# Side-chain changes in a minibinder against a winged helix protein

The target is the winged helix DNA-binding domain-containing protein from Methanococcus maripaludis.

Target sequence: MLIETLGKKHVREILDLLNFHERVYFGEICEHVAINKGNLSKILNLLVSFKILKKEEEEEGKKLNKTYYSLTDFGKEAYSLYDIEKEIENKYSFE

Starting binder sequence: SSERYRELREPIEAYKRRIRRLIRMAREMDDDEGGEEIIRDLRDHLERLDELEEEVEREEASQ

Predicted complex (target, then binder):
């Protein structure tokens, strides 16, 4: 489930964005990754459930709450698998 | 192609080391069923990497 989730479409793009920034607002993730809000919400909640991401809600003095996402330490370690996986795939799957 | 299999050993071992680290981190999390599912998935993946490593070793030894 976790390893399969890391391989899903858009997940690498989401994690790239979150690795580049300390945390990102939900709306900004949606704009940067060409994905609809419903699917993004499902993927982000799945990543939170696997402890890859943490979710923070902030009140800014207005009635609107903003939801932010960031990589956990566990998530950063899991993210590091992408480079090793790419190296293996390049060397193994050329046949 | 045998040279390719020799070059696979180190990255496969690095991947396995990273998976083992993830398992340790997951065990340290105070989580009930979520933690067990994560660890099971990671262990399943580690087993697949063991199988791949064995295949690579057999290919290398047949040279």
């Amino acid at each position: 489930m976790l390893i399969e989730t890391l391989g899903k479409k858009h997940v690498r793009e989401i994690l790239d964005l979150l690795n580049f920034h300390e945390r990102v607002y939900f709306g900004e993730i949606c704009e940067h990754v060409a994905i609809n809000k419903g699917n993004l919400s499902k993927i982000l909640n799945l990543l939170v459930s696997f402890k890859i991401l943490k979710k923070e809600e902030e009140e800014e003095g207005k009635k609107l709450n903003k939801t932010y996402y960031s990589l956990t330490d566990f998530g950063k370690e899991a993210y590091s698998l992408y480079d090793i996986e790419k190296e293996i795939e390049n060397k193994y799957s050329f046949e | 192609s045998s040279e390719r299999y020799r070059e696979l050993r180190e990255p496969i071992e690095a991947y396995k080391r990273r998976i083992r680290r993830l398992i340790r981190m997951a065990r340290e999390m105070d989580d009930d069923e979520g933690g067990e599912e994560i660890i099971r998935d990671l262990r399943d993946h580690l087993e697949r990497l063991d199988e791949l490593e064995e295949e690579v070793e057999r290919e290398e030894a047949s040279q």

All structures and outcomes here come from computational prediction, not from laboratory measurement.

## Round 1

Changing binder Glu7 to Tyr, Ala14 to Ser and Asp31 to Ala is predicted to be tolerated, with no clear gain. Glu7 packs against target Lys91 and makes a backbone hydrogen bond to it, whereas Tyr7 only grazes it. Position 14 stays at the fringe of target Ile84, and loop position 31 has no stable partner. The starting design remains the parent, the best design so far, on which the next changes are made.

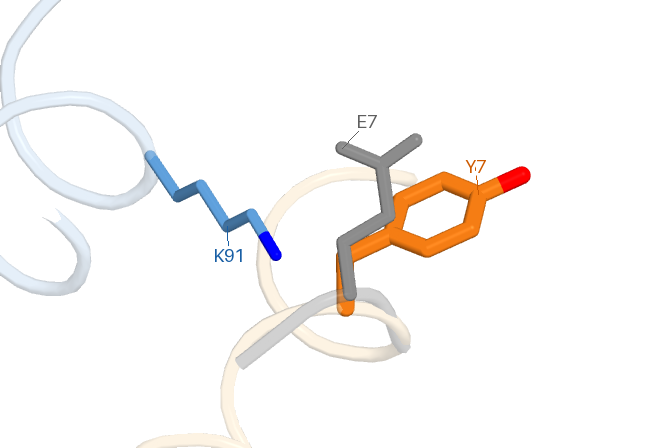
Binder Glu7 to Tyr beside target Lys91, with the old side chain gray, the new one orange and target residues blue. Only one of the repeated predictions is pictured each time, with dashes for its possible hydrogen bonds; a bond that most other predictions lack is treated as absent in the text.

## Round 2

With Leu8 to Tyr, Arg21 to Asn and Glu55 to Gln, the binder ranks lower than the parent. Tyr8 keeps target Lys91 and Tyr92 but loses Ile88. Asn21 replaces a salt bridge to target Glu77 with a hydrogen bond, and Gln55 drops the hydrogen bond to target Tyr92. Any of these losses could contribute.

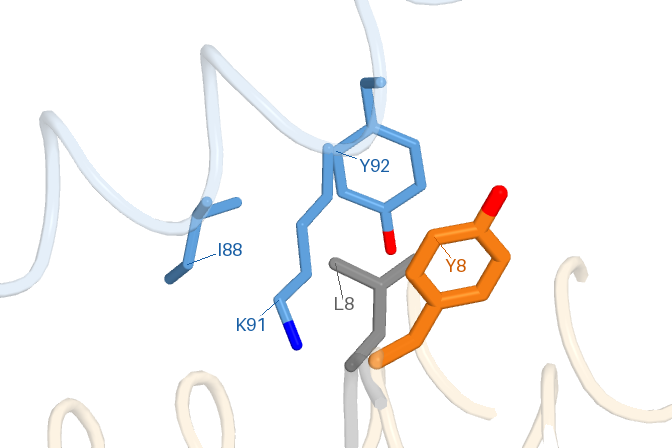
Binder Leu8 to Tyr with target Ile88, Lys91 and Tyr92.

## Round 3

Changing binder Leu8 to Val, Gly34 to Ile and His45 to Arg is predicted to be advantageous. Ile34 reaches target Lys51, where glycine had no lasting contact, and replacing a flexible glycine may also steady the second helix. Val8 gives up target Ile88, while Arg45 keeps Ile3. Nearby, binder Glu37 gains target Phe50, and binder Leu42 shifts from target Ile3 to Leu2. No change can be credited alone, and all three pass into the new parent.

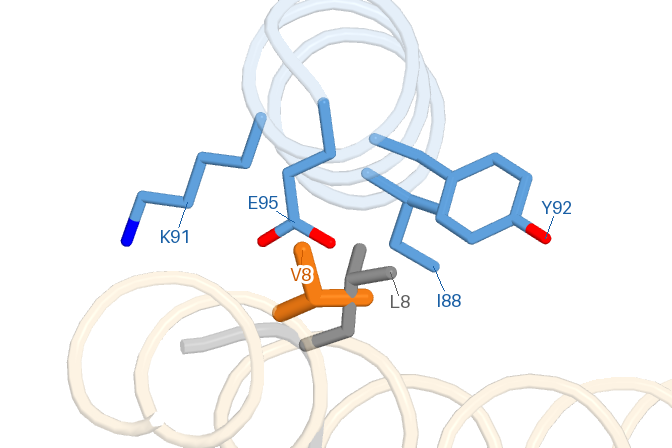
Binder Leu8 to Val with target Ile88, Lys91, Tyr92 and Glu95.

## Round 4

Binder changes Pro11 to Leu, Ile38 to Asn and Glu55 to Gln leave computed binding about level, so the parent stays. Leu11 extends proline's contacts with target Glu87 and Ile88 to Ile84 and Lys91. Asn38 trades packing against target Phe50 for a hydrogen bond to its backbone, and Gln55 here retains the bond to target Tyr92. Losses elsewhere, including the salt bridge from binder Arg18 to target Glu77, may offset the gains.

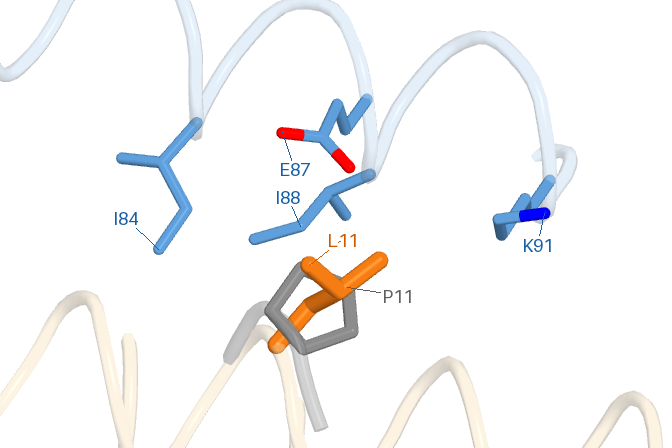
Binder Pro11 to Leu with target Ile84, Glu87, Ile88 and Lys91.

## Round 5

Computed binding goes down when the binder takes Val8 to Asp, Ile12 to Phe and Arg45 to Val. Asp8 exchanges packing against target Lys91 and Tyr92 for a backbone hydrogen bond to Tyr92. Phe12 also reaches this tyrosine, but binder Leu52, Glu55 and Glu59 all lose it. Val45 still meets target Ile3, so disruption around Tyr92 is a plausible cause.

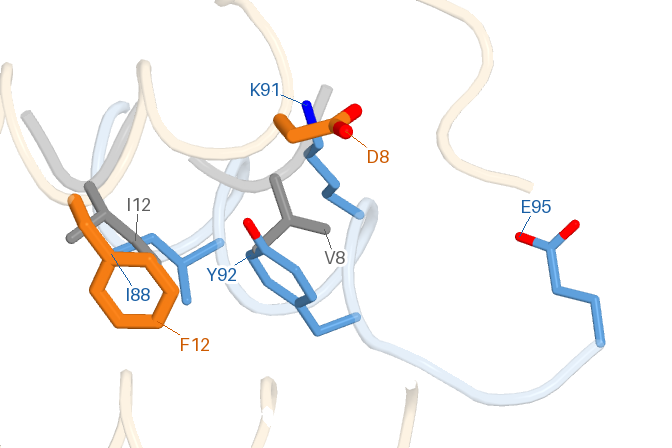
Binder Val8 to Asp and Ile12 to Phe with target Ile88, Lys91, Tyr92 and Glu95.

## Round 6

Ile12 to Val, Leu22 to His and Glu37 to Met make the design far less likely to bind, by the model. In the parent, Leu22 sits against target Phe74, Glu77, Ala78 and Leu81, while Ile12 meets target Ile88 and Glu37 meets target Phe50. Polar histidine may suit leucine's largely hydrophobic site poorly, but the variant cannot be placed reliably, so its contacts are unknown.

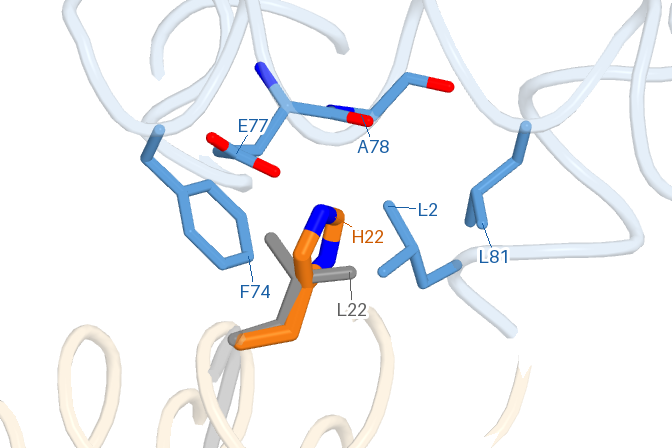
Binder Leu22 to His with target Leu2, Phe74, Glu77, Ala78 and Leu81.

## Round 7

The binder with Pro11 to Leu, Ala14 to Glu and Glu37 to Met ranks higher and becomes the parent. Leu11 again spans target Ile84, Glu87, Ile88 and Lys91, and binder Arg4 and Glu7 gain polar contacts with Lys91. Glu14 keeps target Ile84, while Met37 only brushes target Phe50. Leucine offers more hydrophobic surface than proline and suits a helix better, but it brought no net gain in round 4, so the accompanying changes appear to matter.

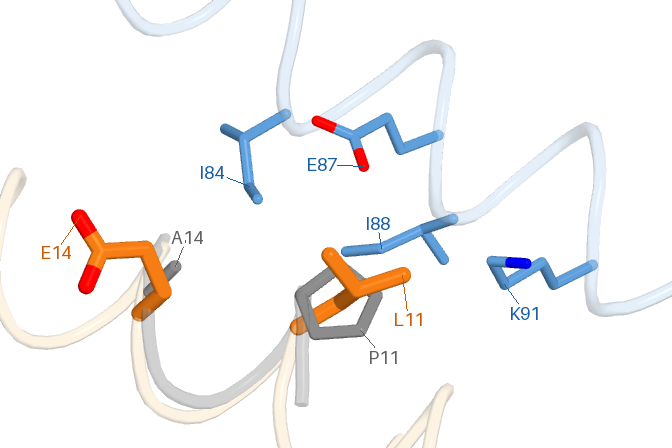
Binder Pro11 to Leu and Ala14 to Glu with target Ile84, Glu87, Ile88 and Lys91.

## Round 8

Together, binder changes Ala26 to Val, Asp41 to Tyr and Arg45 to Phe are predicted to be damaging. Asp41 hydrogen-bonds to the backbone of target Leu2 and Ile3; Tyr41 adds packing but keeps only the Ile3 bond. Phe45 cannot form the salt bridge that Arg45 makes with target Glu85 in this parent. Val26 gains target Phe74 as binder Ile38 loses it. Added bulk seems a poor exchange for these polar contacts.

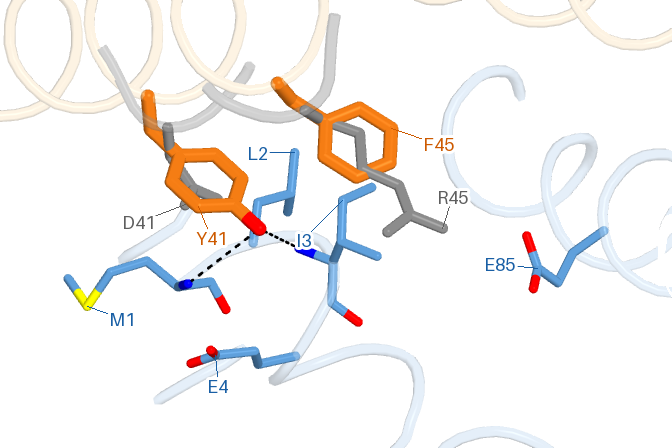
Binder Asp41 to Tyr and Arg45 to Phe with target Met1, Leu2, Ile3, Glu4 and Glu85.

## Round 9

Changing binder Glu33 to Pro, Ile38 to Asn and Asp44 to Arg is predicted to be tolerated, and the parent is retained. Positions 33 and 44 have no consistent target contact before or after. As in round 4, Asn38 lies against target Leu2 and Phe74 and bonds to the Phe50 backbone, which may compensate for isoleucine's lost packing.

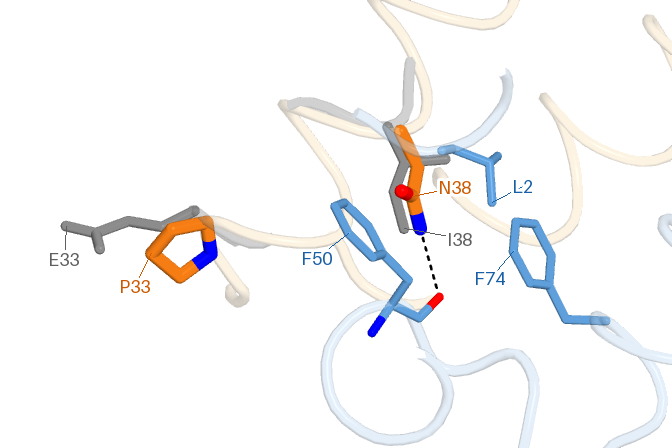
Binder Ile38 to Asn and Glu33 to Pro with target Leu2, Phe50 and Phe74.

## Round 10

After binder changes Arg18 to Ala, Ile34 to Gly and Leu42 to Lys, computed binding goes down sharply. Ala18 loses arginine's salt bridge to target Asp83 and its hydrogen bond to the Ser80 backbone. Gly34 gives up target Lys51, and Lys42 puts a charged side chain against hydrophobic target Leu2. Each is a plausible cost.

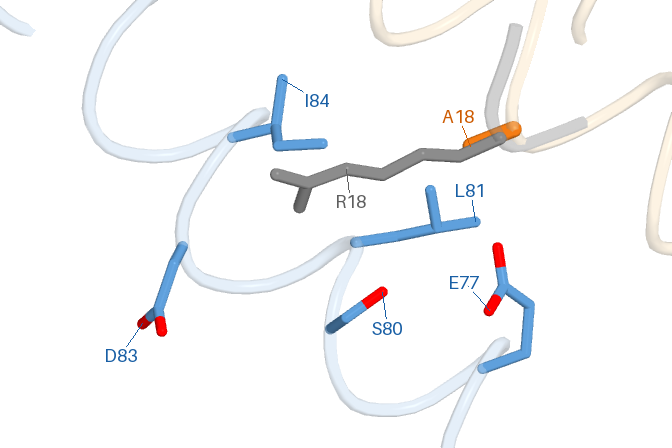
Binder Arg18 to Ala with target Glu77, Ser80, Leu81, Asp83 and Ile84.

## Round 11

A binder carrying Arg18 to Phe, Met29 to Lys and Arg45 to Ala ranks far lower. Phe18 covers target Ser80, Leu81 and Ile84 but cannot reproduce arginine's polar bonds. Lys29 loses methionine's contacts with target Phe74 and Lys51, perhaps through repulsion between the lysines. Ala45 forfeits the salt bridge to target Glu85 and scarcely reaches Ile3.

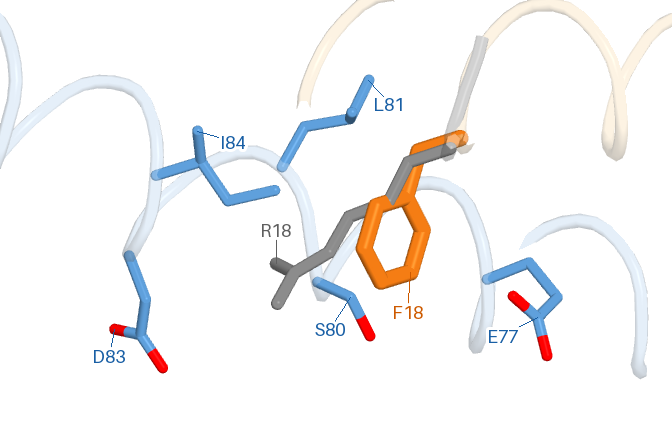
Binder Arg18 to Phe with target Glu77, Ser80, Leu81, Asp83 and Ile84.

## Round 12

Changing binder Leu22 to Phe, Leu42 to Phe and Leu52 to Gln is predicted to be severely damaging. Phe22 gains target Leu2 but loses Leu81, while Phe42 spreads across target Leu2, Ile3 and Leu81. Gln52 no longer rests against target Tyr92. The rings may crowd each other, although the contacts alone do not explain so large a drop.

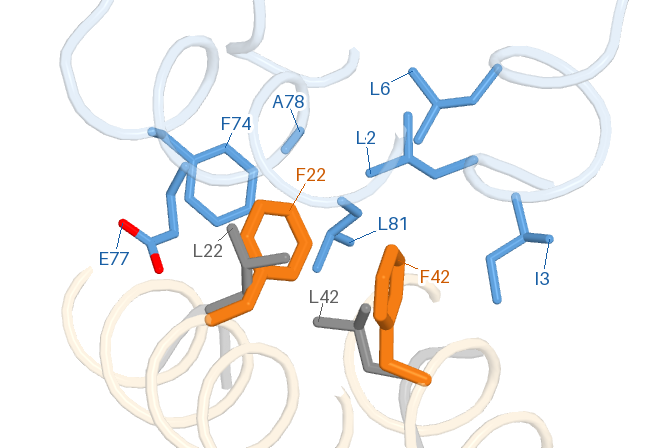
Binder Leu22 to Phe and Leu42 to Phe with target residues including Leu2, Ile3, Phe74 and Leu81.

## Round 13

With Arg18 to Lys, Leu22 to Val and Leu52 to Phe, the design is much less likely to bind, by the model. Lys18 keeps the positive charge but not the bonds to target Ser80 and Asp83, suggesting that arginine's reach and geometry matter. The shorter Val22 loses target Ala78 and Leu81. Phe52 adds target Ile88 to its Tyr92 contact without rescuing the design.

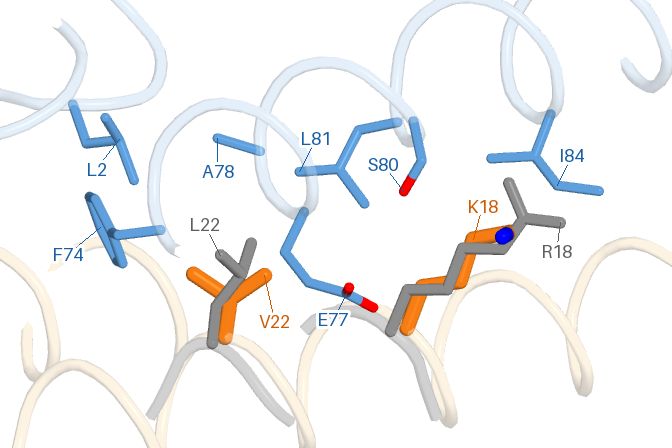
Binder Leu22 to Val and Arg18 to Lys with target residues including Phe74, Ala78, Ser80 and Leu81.

## Round 14

Binder changes Leu11 to Phe, Leu22 to Val and Asp41 to Ile send computed binding steeply down. No reliable bound arrangement emerges, so any explanation rests on the parent. Isoleucine's side chain cannot make aspartate's hydrogen bonds to the backbone of target Leu2 and Ile3. Val22 may underfill its site, and Phe11 may be too bulky beside target Ile84 and Ile88.

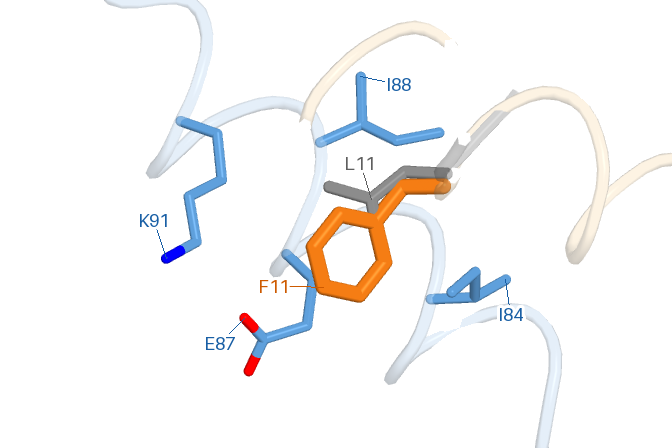
Binder Leu11 to Phe with target Ile84, Glu87, Ile88 and Lys91.

## Round 15

Met25 to Phe, Ile38 to Met and Arg45 to Ala give a binder that ranks lower. Phe25 retains target Asp73, Phe74 and Glu77, and Met38 adds target Leu2 to Phe50 and Phe74. The visible loss is at Ala45, which lacks the salt bridge to target Glu85 and most contact with Ile3. That is a reasonable suspect, though it is not tested alone.

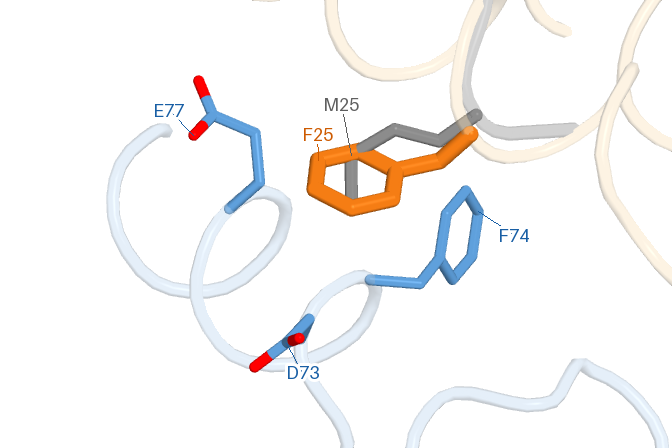
Binder Met25 to Phe with target Asp73, Phe74 and Glu77.

## Round 16

Changing binder Glu14 to Gln, Leu22 to Ala and Ile38 to Met is predicted to be highly damaging. Gln14 keeps target Ile84, and Met38 packs as in round 15. Ala22 loses target Ala78 and Leu81 and only skims Phe74 and Glu77, probably leaving a gap. Binder Leu11 and Tyr15 also lose target Ile84 and Ile88, respectively, suggesting a looser fit along the first helix.

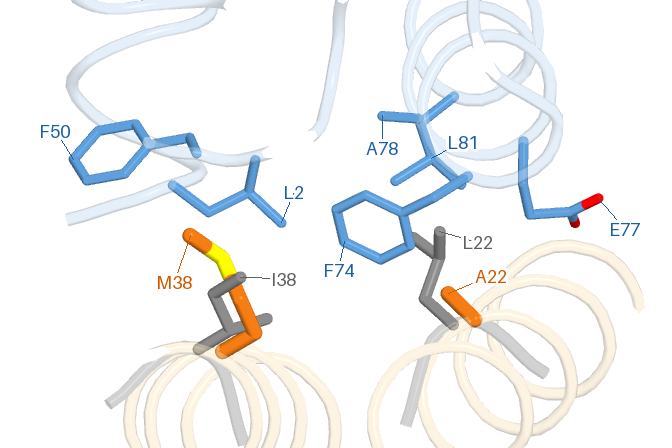
Binder Ile38 to Met and Leu22 to Ala with target Leu2, Phe50, Phe74, Glu77, Ala78 and Leu81.

## Final design and predicted preferences

The best design comes from round 7 and ranks higher than the start. It carries Val8, Ile34 and Arg45 from round 3, plus Leu11, Glu14 and Met37.

Final binder sequence: SSERYREVRELIEEYKRRIRRLIRMAREMDDDEIGEMIIRDLRDRLERLDELEEEVEREEASQ

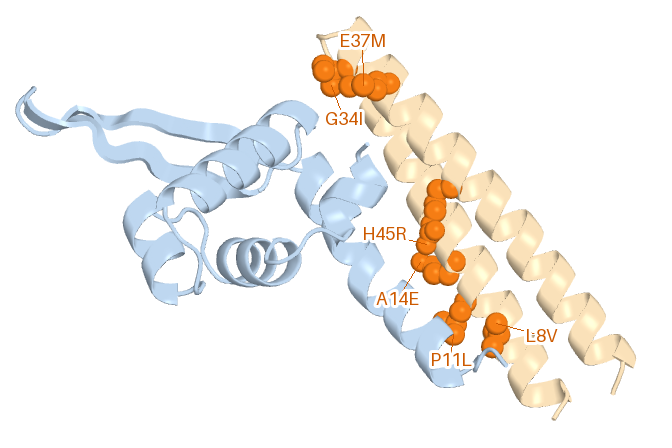
The final complex, with the target pale blue, the binder pale orange and side chains that differ from the start as orange spheres.

The predictions favor a first helix that covers the target's hydrophobic strip of Phe74, Ala78, Leu81, Ile84 and Ile88, using binder Leu11, Tyr15, Ile19, Leu22 and Met25. Because changes come in groups, individual preferences are inferred. The most consistent is for leucine at position 22: every design with His, Phe, Val or Ala there ranks far lower. Further nonpolar packing comes from binder Met29 and Ile34 at target Lys51, binder Leu42 at target Leu2, and binder Val8 and Leu52 at target Tyr92.

Around this core, the predictions favor specific polar groups: arginine at binder position 18 for target Ser80 and Asp83, aspartate at 41 for the target's N-terminal backbone, and arginines at 21 and 45 for target Glu77 and Glu85, respectively. Binder position 38 accepts Ile or Asn, and positions 31, 33 and 44 tolerate the changes tried. The predictions argue against resizing Leu22, putting charge at binder positions 8, 29 or 42, and trading the polar contacts of Arg18, Asp41 or Arg45 for hydrophobic bulk.